The target was the ABM domain-containing protein from Cuniculiplasma.

Target sequence: MIVVENRIRVSKDFRNEFEERFKNRQSNLKKFNGFVRNYILKPTGTDDEYVVMTLWESRKDFDSWTDSADFKESHSMPMPQGSILDRPVLKIHEVIQEI

Starting antibody Fv, with heavy (H:) and light (L:) chains each numbered sequentially and target residues left unprefixed: VH: QVQLQESGPGLVAPSQSLSITCTVSGFSLTDRSVNWVRQPPGKGLEWLGMIAPNGDTDYNSALKSRLSISKDNSKSQVFLKMNSLHTDDTARYYCARKHVTEFAYWGQGTTVTVSS VL: DIVLTQSPASLSASVGETVTITCRASGNLNYFLAWYQQKQGKSPQLLVYYTSQLADGVPSRFSGSGSGTQYSLKINSLQPDDFGSYYCQHKLGGVTFGGGTKLEIK

Predicted starting complex, target first:
Amino acid sequence: MIVVENRIRVSKDFRNEFEERFKNRQSNLKKFNGFVRNYILKPTGTDDEYVVMTLWESRKDFDSWTDSADFKESHSMPMPQGSILDRPVLKIHEVIQEI
Amino acid sequence: QVQLQESGPGLVAPSQSLSITCTVSGFSLTDRSVNWVRQPPGKGLEWLGMIAPNGDTDYNSALKSRLSISKDNSKSQVFLKMNSLHTDDTARYYCARKHVTEFAYWGQGTTVTVSS
Amino acid sequence: DIVLTQSPASLSASVGETVTITCRASGNLNYFLAWYQQKQGKSPQLLVYYTSQLADGVPSRFSGSGSGTQYSLKINSLQPDDFGSYYCQHKLGGVTFGGGTKLEIK
Repeated sequence: MIVVENRIRVSKDFRNEFEERFKNRQSNLKKFNGFVRNYILKPTGTDDEYVVMTLWESRKDFDSWTDSADFKESHSMPMPQGSILDRPVLKIHEVIQEI
Repeated sequence: QVQLQESGPGLVAPSQSLSITCTVSGFSLTDRSVNWVRQPPGKGLEWLGMIAPNGDTDYNSALKSRLSISKDNSKSQVFLKMNSLHTDDTARYYCARKHVTEFAYWGQGTTVTVSS
Repeated sequence: DIVLTQSPASLSASVGETVTITCRASGNLNYFLAWYQQKQGKSPQLLVYYTSQLADGVPSRFSGSGSGTQYSLKINSLQPDDFGSYYCQHKLGGVTFGGGTKLEIK
């Protein structure tokens, strides 16, 4: 099982738009083999970082999604100018324990 | 350690077919896709196509009618075939493995010259 | 398909200078833009992925930036080893490379 995180710092002025736009853009991930779960994590306190966290059974399942037309379509709309405060960060981790 | 290595014919006549083998190690072809990229002498990089773990292929639309990618999972080999060769197909041919959308691992490449 | 246009096509600079290479896309890349360095006679090497993330072992004098359709690779304090060709690349659907930028050290 792998965890894929896209860490995005969003301007406070664009938080509502980001949340609605991501919700409205959400791909149909449930149809893909090996999709486990998706979380959209909102910052608490003074932090500006949102995390789009997706769990996949295997790396090959994630790669199948990144090769798909759904992945392309999910990423076709530009973000509003000035909404992203810093460069996004993409991280991939292997799950070694689940309780 | 992830490794890819290309092996090809070197010299091929026009109108004939090109066959190149990519041998991989450090990963399984049932787990990861393999991509093909070429580079004509003194020119830029051109993506040719890929083969997925399940055997599905995708091709550069400009070359799709002449390309065929296949593999043998048990031998850790990926095969590139290109038909109806022209001198413009002279290039260094690479196989590569993607990370997410970019190629983190490249073979050393093999040069193919198309000449009579 | 999205077309990538690199500029400049060639560039000469001195050791210690800072240079910037640009990649313009015909459509939104949503940060899925990578940069490669290719030294003469060698395979391409990944420098930057996801706009700004440095590949393993890449010196911090390399930096990537951009969004939407406009992306840049910046090389601070050029070293003799930095000469060669640079390519941008995206994959949203098929894979496309930019036309390349040849960097020559004076």

All structures and binding outcomes were computational predictions, and none was measured in the laboratory.

## Round 1: H:D31→R

H:D31→R likely disfavored complex formation strongly. The CDR-H1 aspartate had grazed target helix residues K60 and D63, while arginine grazed only K60. Placing a positive charge beside that lysine may have been the cost. The starting design remained the incumbent.

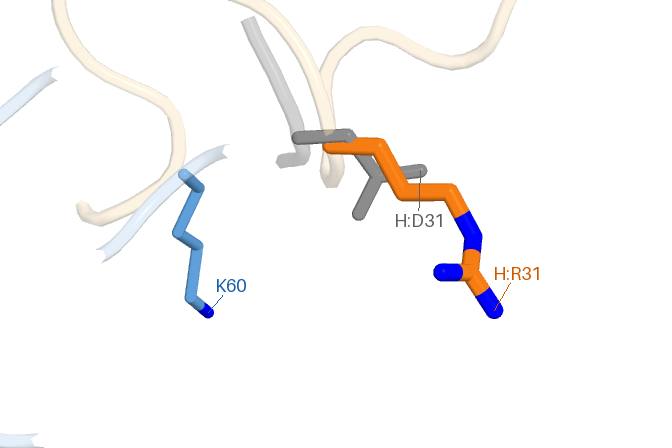
H:D31→R near target K60, with the old side chain gray, the new one orange and target residues blue. In every panel, a dashed line is a polar contact in that particular model; a bond that most other predictions lack is treated as absent in the text.

## Round 2: L:Q53→L

In this binder, L:Q53→L was predicted to reduce binding sharply. The CDR-L2 glutamine had rested against target strand residues V89 and L90 and hydrogen-bonded to the L90 backbone. The variant could not be placed reliably on the target, perhaps because leucine cannot make that bond.

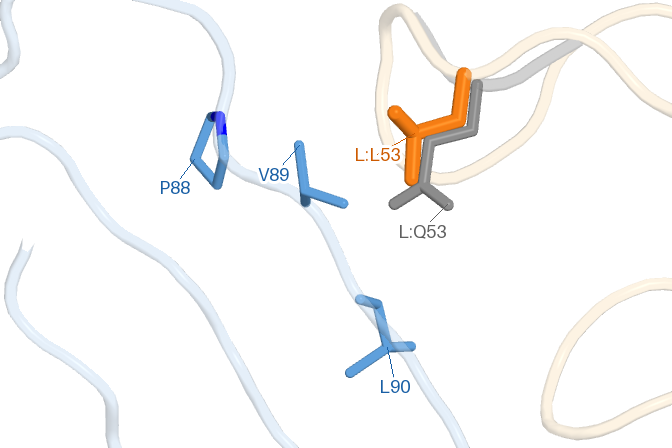
L:Q53→L laid onto the earlier design's pose, with target P88, V89 and L90.

## Round 3: L:G93→I

The L:G93→I variant looked like a worse binder than the incumbent in the model. The CDR-L3 glycine had only brushed K72, whereas isoleucine lay against S76. H:D31 gained a salt bridge to K60 and H:S33 a hydrogen bond to D67, but H:P53, H:K98 and L:N30 lost packing. The added bulk may have shifted the fit.

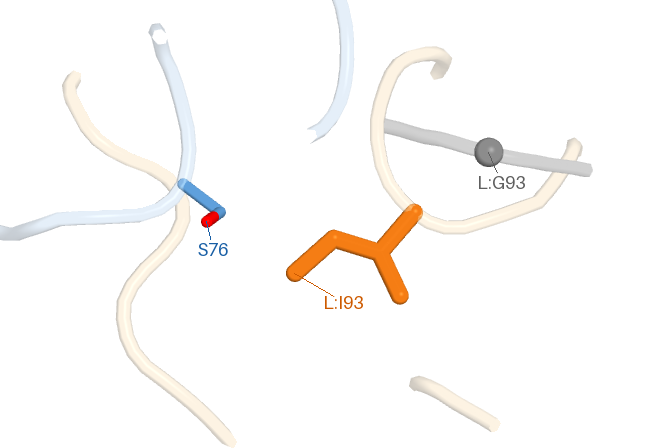
L:G93→I near target S76, with the old binder laid onto the new pose.

## Round 4: L:S52→G

In our computational screen, L:S52→G was predicted to strengthen binding. The CDR-L2 serine had leaned on target loop residue R87, to which glycine instead hydrogen-bonded through its backbone. L:Y31 gained packing on R87 and L:L92 on H75, while L:N30 traded packing on H75 for a bond to its backbone. Removing the side chain probably let R87 settle closer. The change was carried forward.

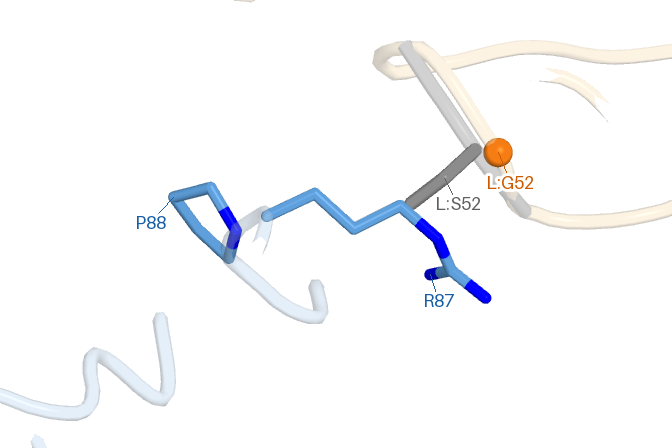
L:S52→G with target R87 and P88.

## Round 5: L:G93→E

L:G93→E likely disfavored complex formation. Like glycine, glutamate made only marginal contact with K72 and formed no salt bridge, so the contacts did not explain the loss. Since isoleucine had also fared worse, CDR-L3 may have needed glycine's small size or backbone freedom.

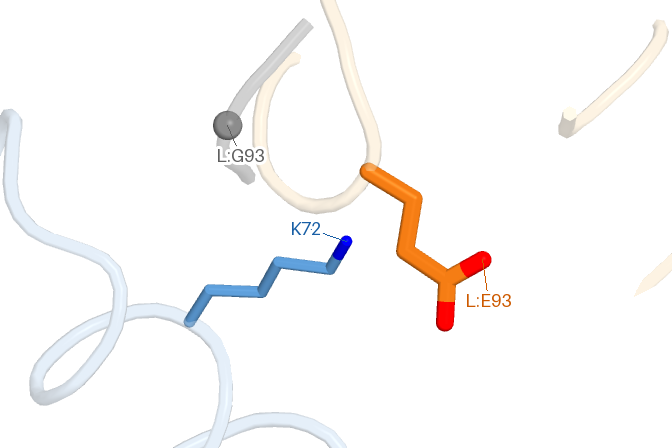
L:G93→E near target K72, with the old binder laid onto the new pose.

## Round 6: L:G52→N

In this binder, L:G52→N was expected to reduce binding severely. Glycine's backbone had bonded to R87, but the asparagine variant had no dependable pose. As with the original serine, a side chain here may have obstructed close approach to the target loop.

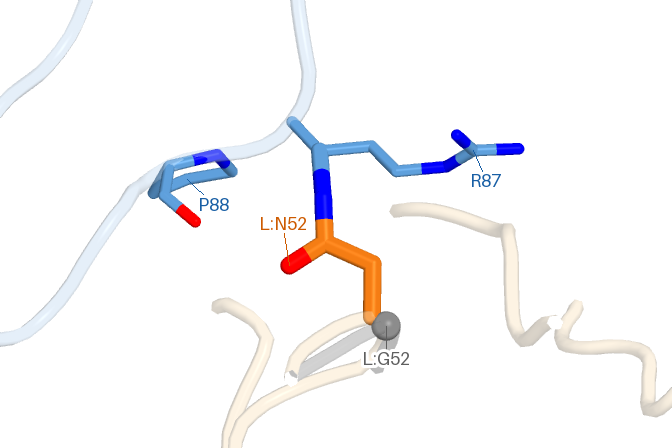
L:G52→N with target R87 and P88.

## Round 7: L:Q53→V

As modelled, the L:Q53→V variant looked like a much worse binder than the incumbent. Valine merely skimmed R87 and L90, giving up glutamine's strand packing and its bond to the L90 backbone. New CDR-H1 contacts with K60, D63 and D67 did not compensate. A second nonpolar replacement thus pointed to the value of the amide.

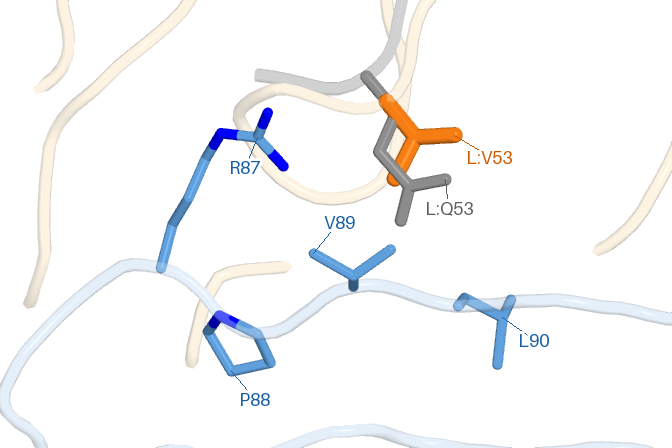
L:Q53→V with target R87, P88, V89 and L90.

## Round 8: H:K98→L

In our screen, H:K98→L was predicted to strengthen binding. The CDR-H3 lysine had packed against D63, hydrogen-bonded to its backbone and to T66, and formed a salt bridge with D67. Leucine kept no consistent target contact. H:H99 also lost its bond to R59, and H:V100 its packing on F62.

However, H:D31 and H:R32 now lay against K60, H:D31 with a salt bridge, and H:R32 was no longer close to the like charge of R59. The gain may therefore have come from a reseating of the heavy chain along the helix. The variant became the incumbent.

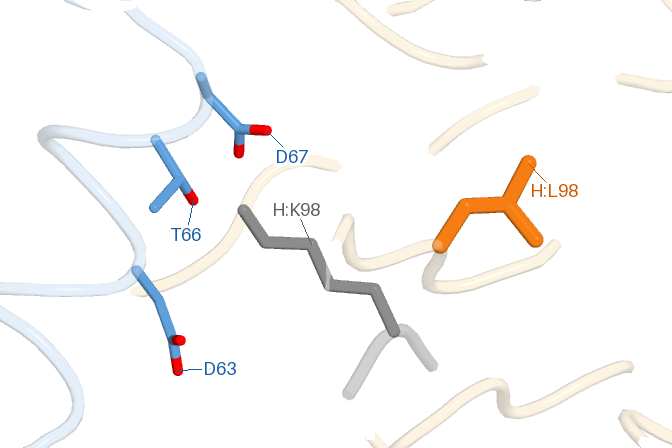
H:K98→L with target D63, T66 and D67.

## Round 9: L:G52→S

The reversion L:G52→S likely disfavored complex formation strongly. Serine again leaned on R87 in place of the backbone hydrogen bond. L:Y31 lost its packing on R87, and L:N30 its bond to the S76 backbone. The preference for glycine thus persisted with H:L98 present.

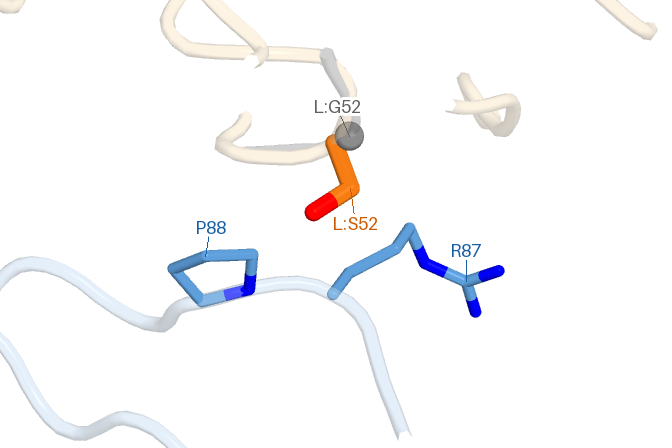
L:G52→S with target R87 and P88.

## Round 10: H:R32→Y

In this binder, H:R32→Y was predicted to boost binding. Both side chains at this CDR-H1 position packed against K60 and D63, but tyrosine replaced the salt bridge to D63 with a hydrogen bond. A neutral ring plausibly suited this patch of mixed charge, engaging D63 without repelling K60. The change was retained.

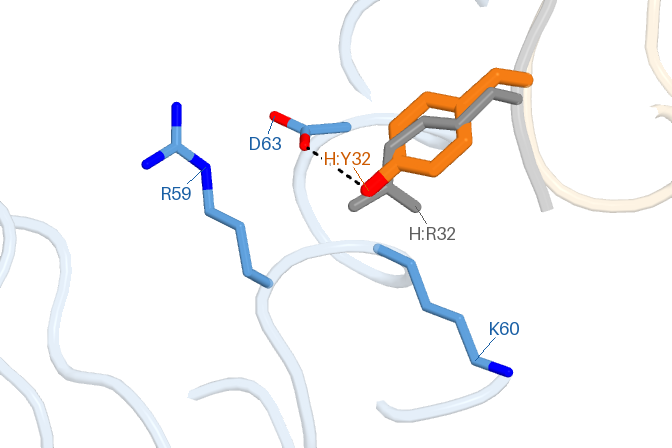
H:R32→Y with target R59, K60 and D63.

## Round 11: L:Y31→Q

The L:Y31→Q variant looked like a far worse binder than the incumbent in the prediction. The CDR-L1 tyrosine had covered R87 and P88, whereas glutamine contacted only P88, and the L:G52 bond to R87 disappeared. The broad ring may have held R87 in position for that bond.

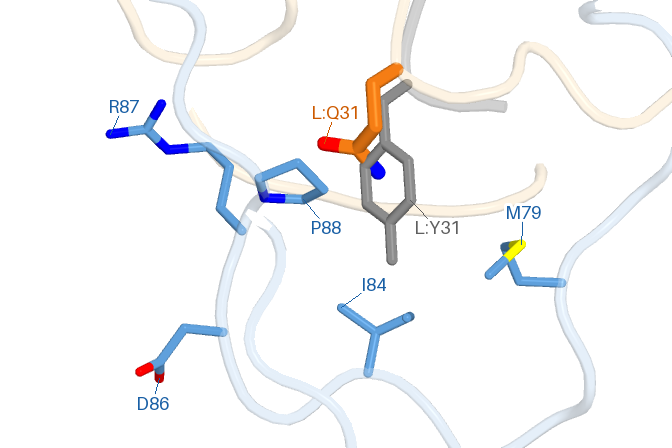
L:Y31→Q with target M79, I84, D86, R87 and P88.

## Round 12: L:Y50→S

In our screen, L:Y50→S was predicted to weaken binding greatly. This CDR-L2 tyrosine had hydrogen-bonded to strand residue N6 and nestled against N6, P88 and L90. Serine made only a glancing contact with R87. It retained a hydroxyl but apparently lacked the reach and surface to replace the ring.

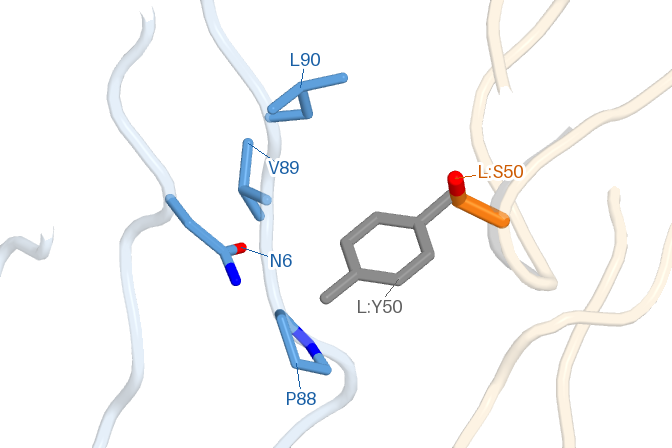
L:Y50→S with target N6, P88, V89 and L90.

## Round 13: H:E102→H

H:E102→H likely disfavored complex formation to a large degree. In the incumbent, this CDR-H3 glutamate formed a salt bridge with helix residue R59. The variant's placement was uncertain, and the loss plausibly reflected histidine's lack of a negative charge to pair with the arginine.

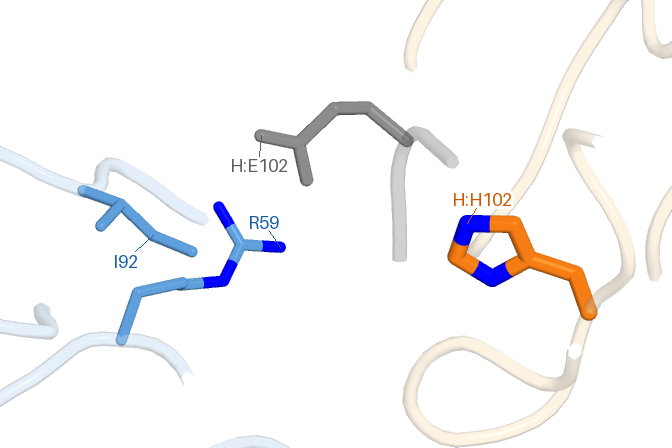
H:E102→H laid onto the earlier design's pose, with target R59 and I92.

## Round 14: L:Q53→K

In this binder, L:Q53→K was predicted to reduce binding steeply, and no reliable pose emerged. Lysine can donate hydrogen bonds, but it is charged and longer than glutamine. Together with leucine and valine, it suggested that packing on V89 and L90 while bonding to the L90 backbone called for a neutral amide of glutamine's length.

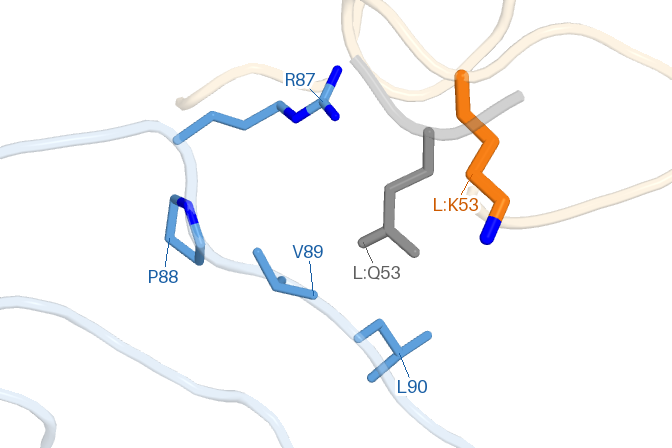
L:Q53→K with target R87, P88, V89 and L90.

## Round 15: L:F32→S

The modelled L:F32→S variant looked like a much poorer binder than the incumbent. The CDR-L1 phenylalanine had sat against helix residues F71 and H75, which serine scarcely reached. L:Y31 picked up I84, but H:T101 lost L90 and H:F103 lost R59. Removing this aromatic packing seemed to loosen the heavy-chain contacts too.

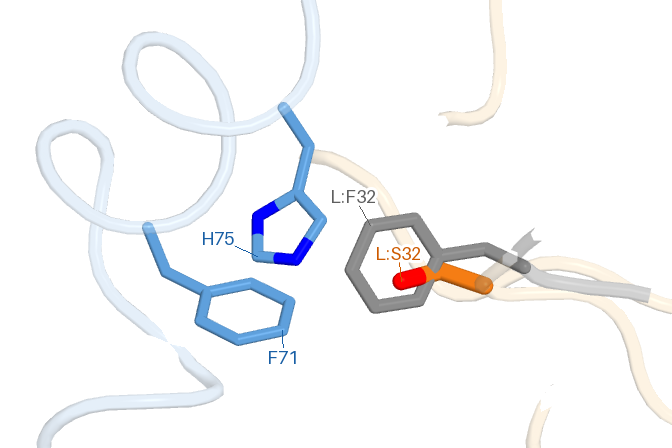
L:F32→S with target F71 and H75.

## Round 16: L:N30→T

In our screen, L:N30→T was predicted to leave binding about unchanged. The CDR-L1 asparagine had hydrogen-bonded to the backbones of H75 and M77. Threonine kept the first bond and packed against S76 and P78, while L:L92 also reached S76. The new packing may have offset the lost bond. The incumbent kept asparagine.

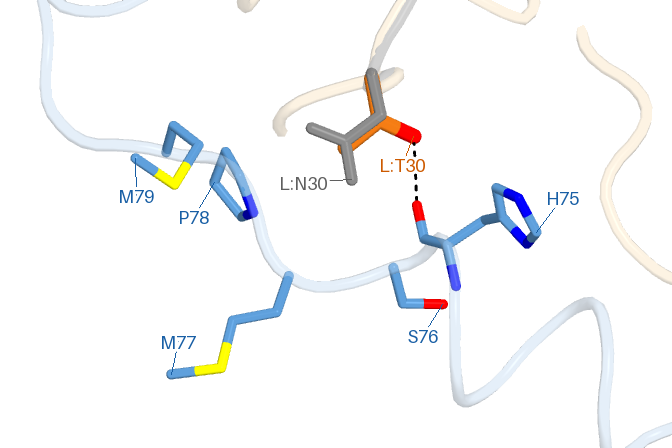
L:N30→T with target H75, S76, M77, P78 and M79.

## Round 17: L:T51→Y

L:T51→Y likely disfavored complex formation strongly. The CDR-L2 threonine had rested on R87. Tyrosine kept that contact and added packing and a hydrogen bond to the backbone of P88, while H:H99 gained a bond to D63. However, L:Y31 lost its packing on R87, L:Y50 on N6 and L:Q53 on V89, suggesting that the ring displaced its neighbors.

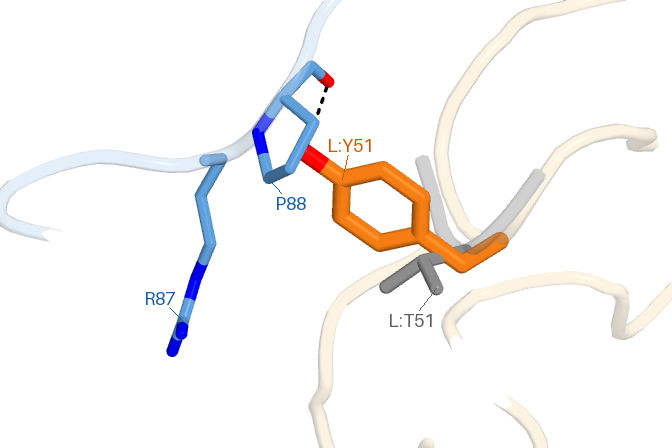
L:T51→Y with target R87 and P88.

## Final design

The best design carried L:S52→G, H:K98→L and H:R32→Y. It was predicted to bind far better than the starting Fv, with a confidently modelled interface.

Final sequence: VH: QVQLQESGPGLVAPSQSLSITCTVSGFSLTDYSVNWVRQPPGKGLEWLGMIAPNGDTDYNSALKSRLSISKDNSKSQVFLKMNSLHTDDTARYYCARLHVTEFAYWGQGTTVTVSS VL: DIVLTQSPASLSASVGETVTITCRASGNLNYFLAWYQQKQGKSPQLLVYYTGQLADGVPSRFSGSGSGTQYSLKINSLQPDDFGSYYCQHKLGGVTFGGGTKLEIK

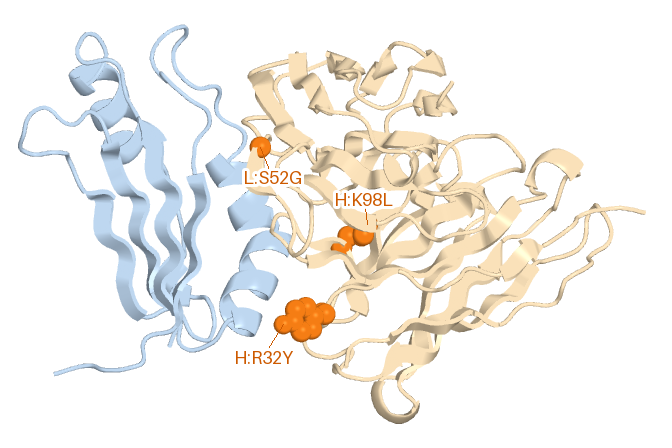
The whole final complex, with the target pale blue, the binder pale orange and side chains that differ from the start as orange spheres.

## What the predictions favored

On the target's loop and strands, the predictions favored aromatic rings at L:31 against R87 and P88, and at L:50 against N6, P88 and L90. Between them in sequence or close by, they favored the small threonine at L:51, glycine at L:52 for a backbone bond to R87, and glutamine at L:53 to bond to the L90 backbone. F71 and H75 were best met by an aromatic ring at L:32, while L:30 accepted either asparagine or threonine.

Along the charged helical surface, the predictions favored acidic side chains at H:31 and H:102, facing K60 and R59, and a neutral tyrosine at H:32 against K60 and D63. Leucine was preferred to lysine at H:98 despite making no lasting contact.

The predictions argued against positive charge beside K60, replacing the light-chain rings with smaller polar residues, exchanging L:Q53, adding bulk at L:51, and giving L:G52 or L:G93 a side chain. Extra contacts at one position were a poor guide when they came at the expense of its neighbors.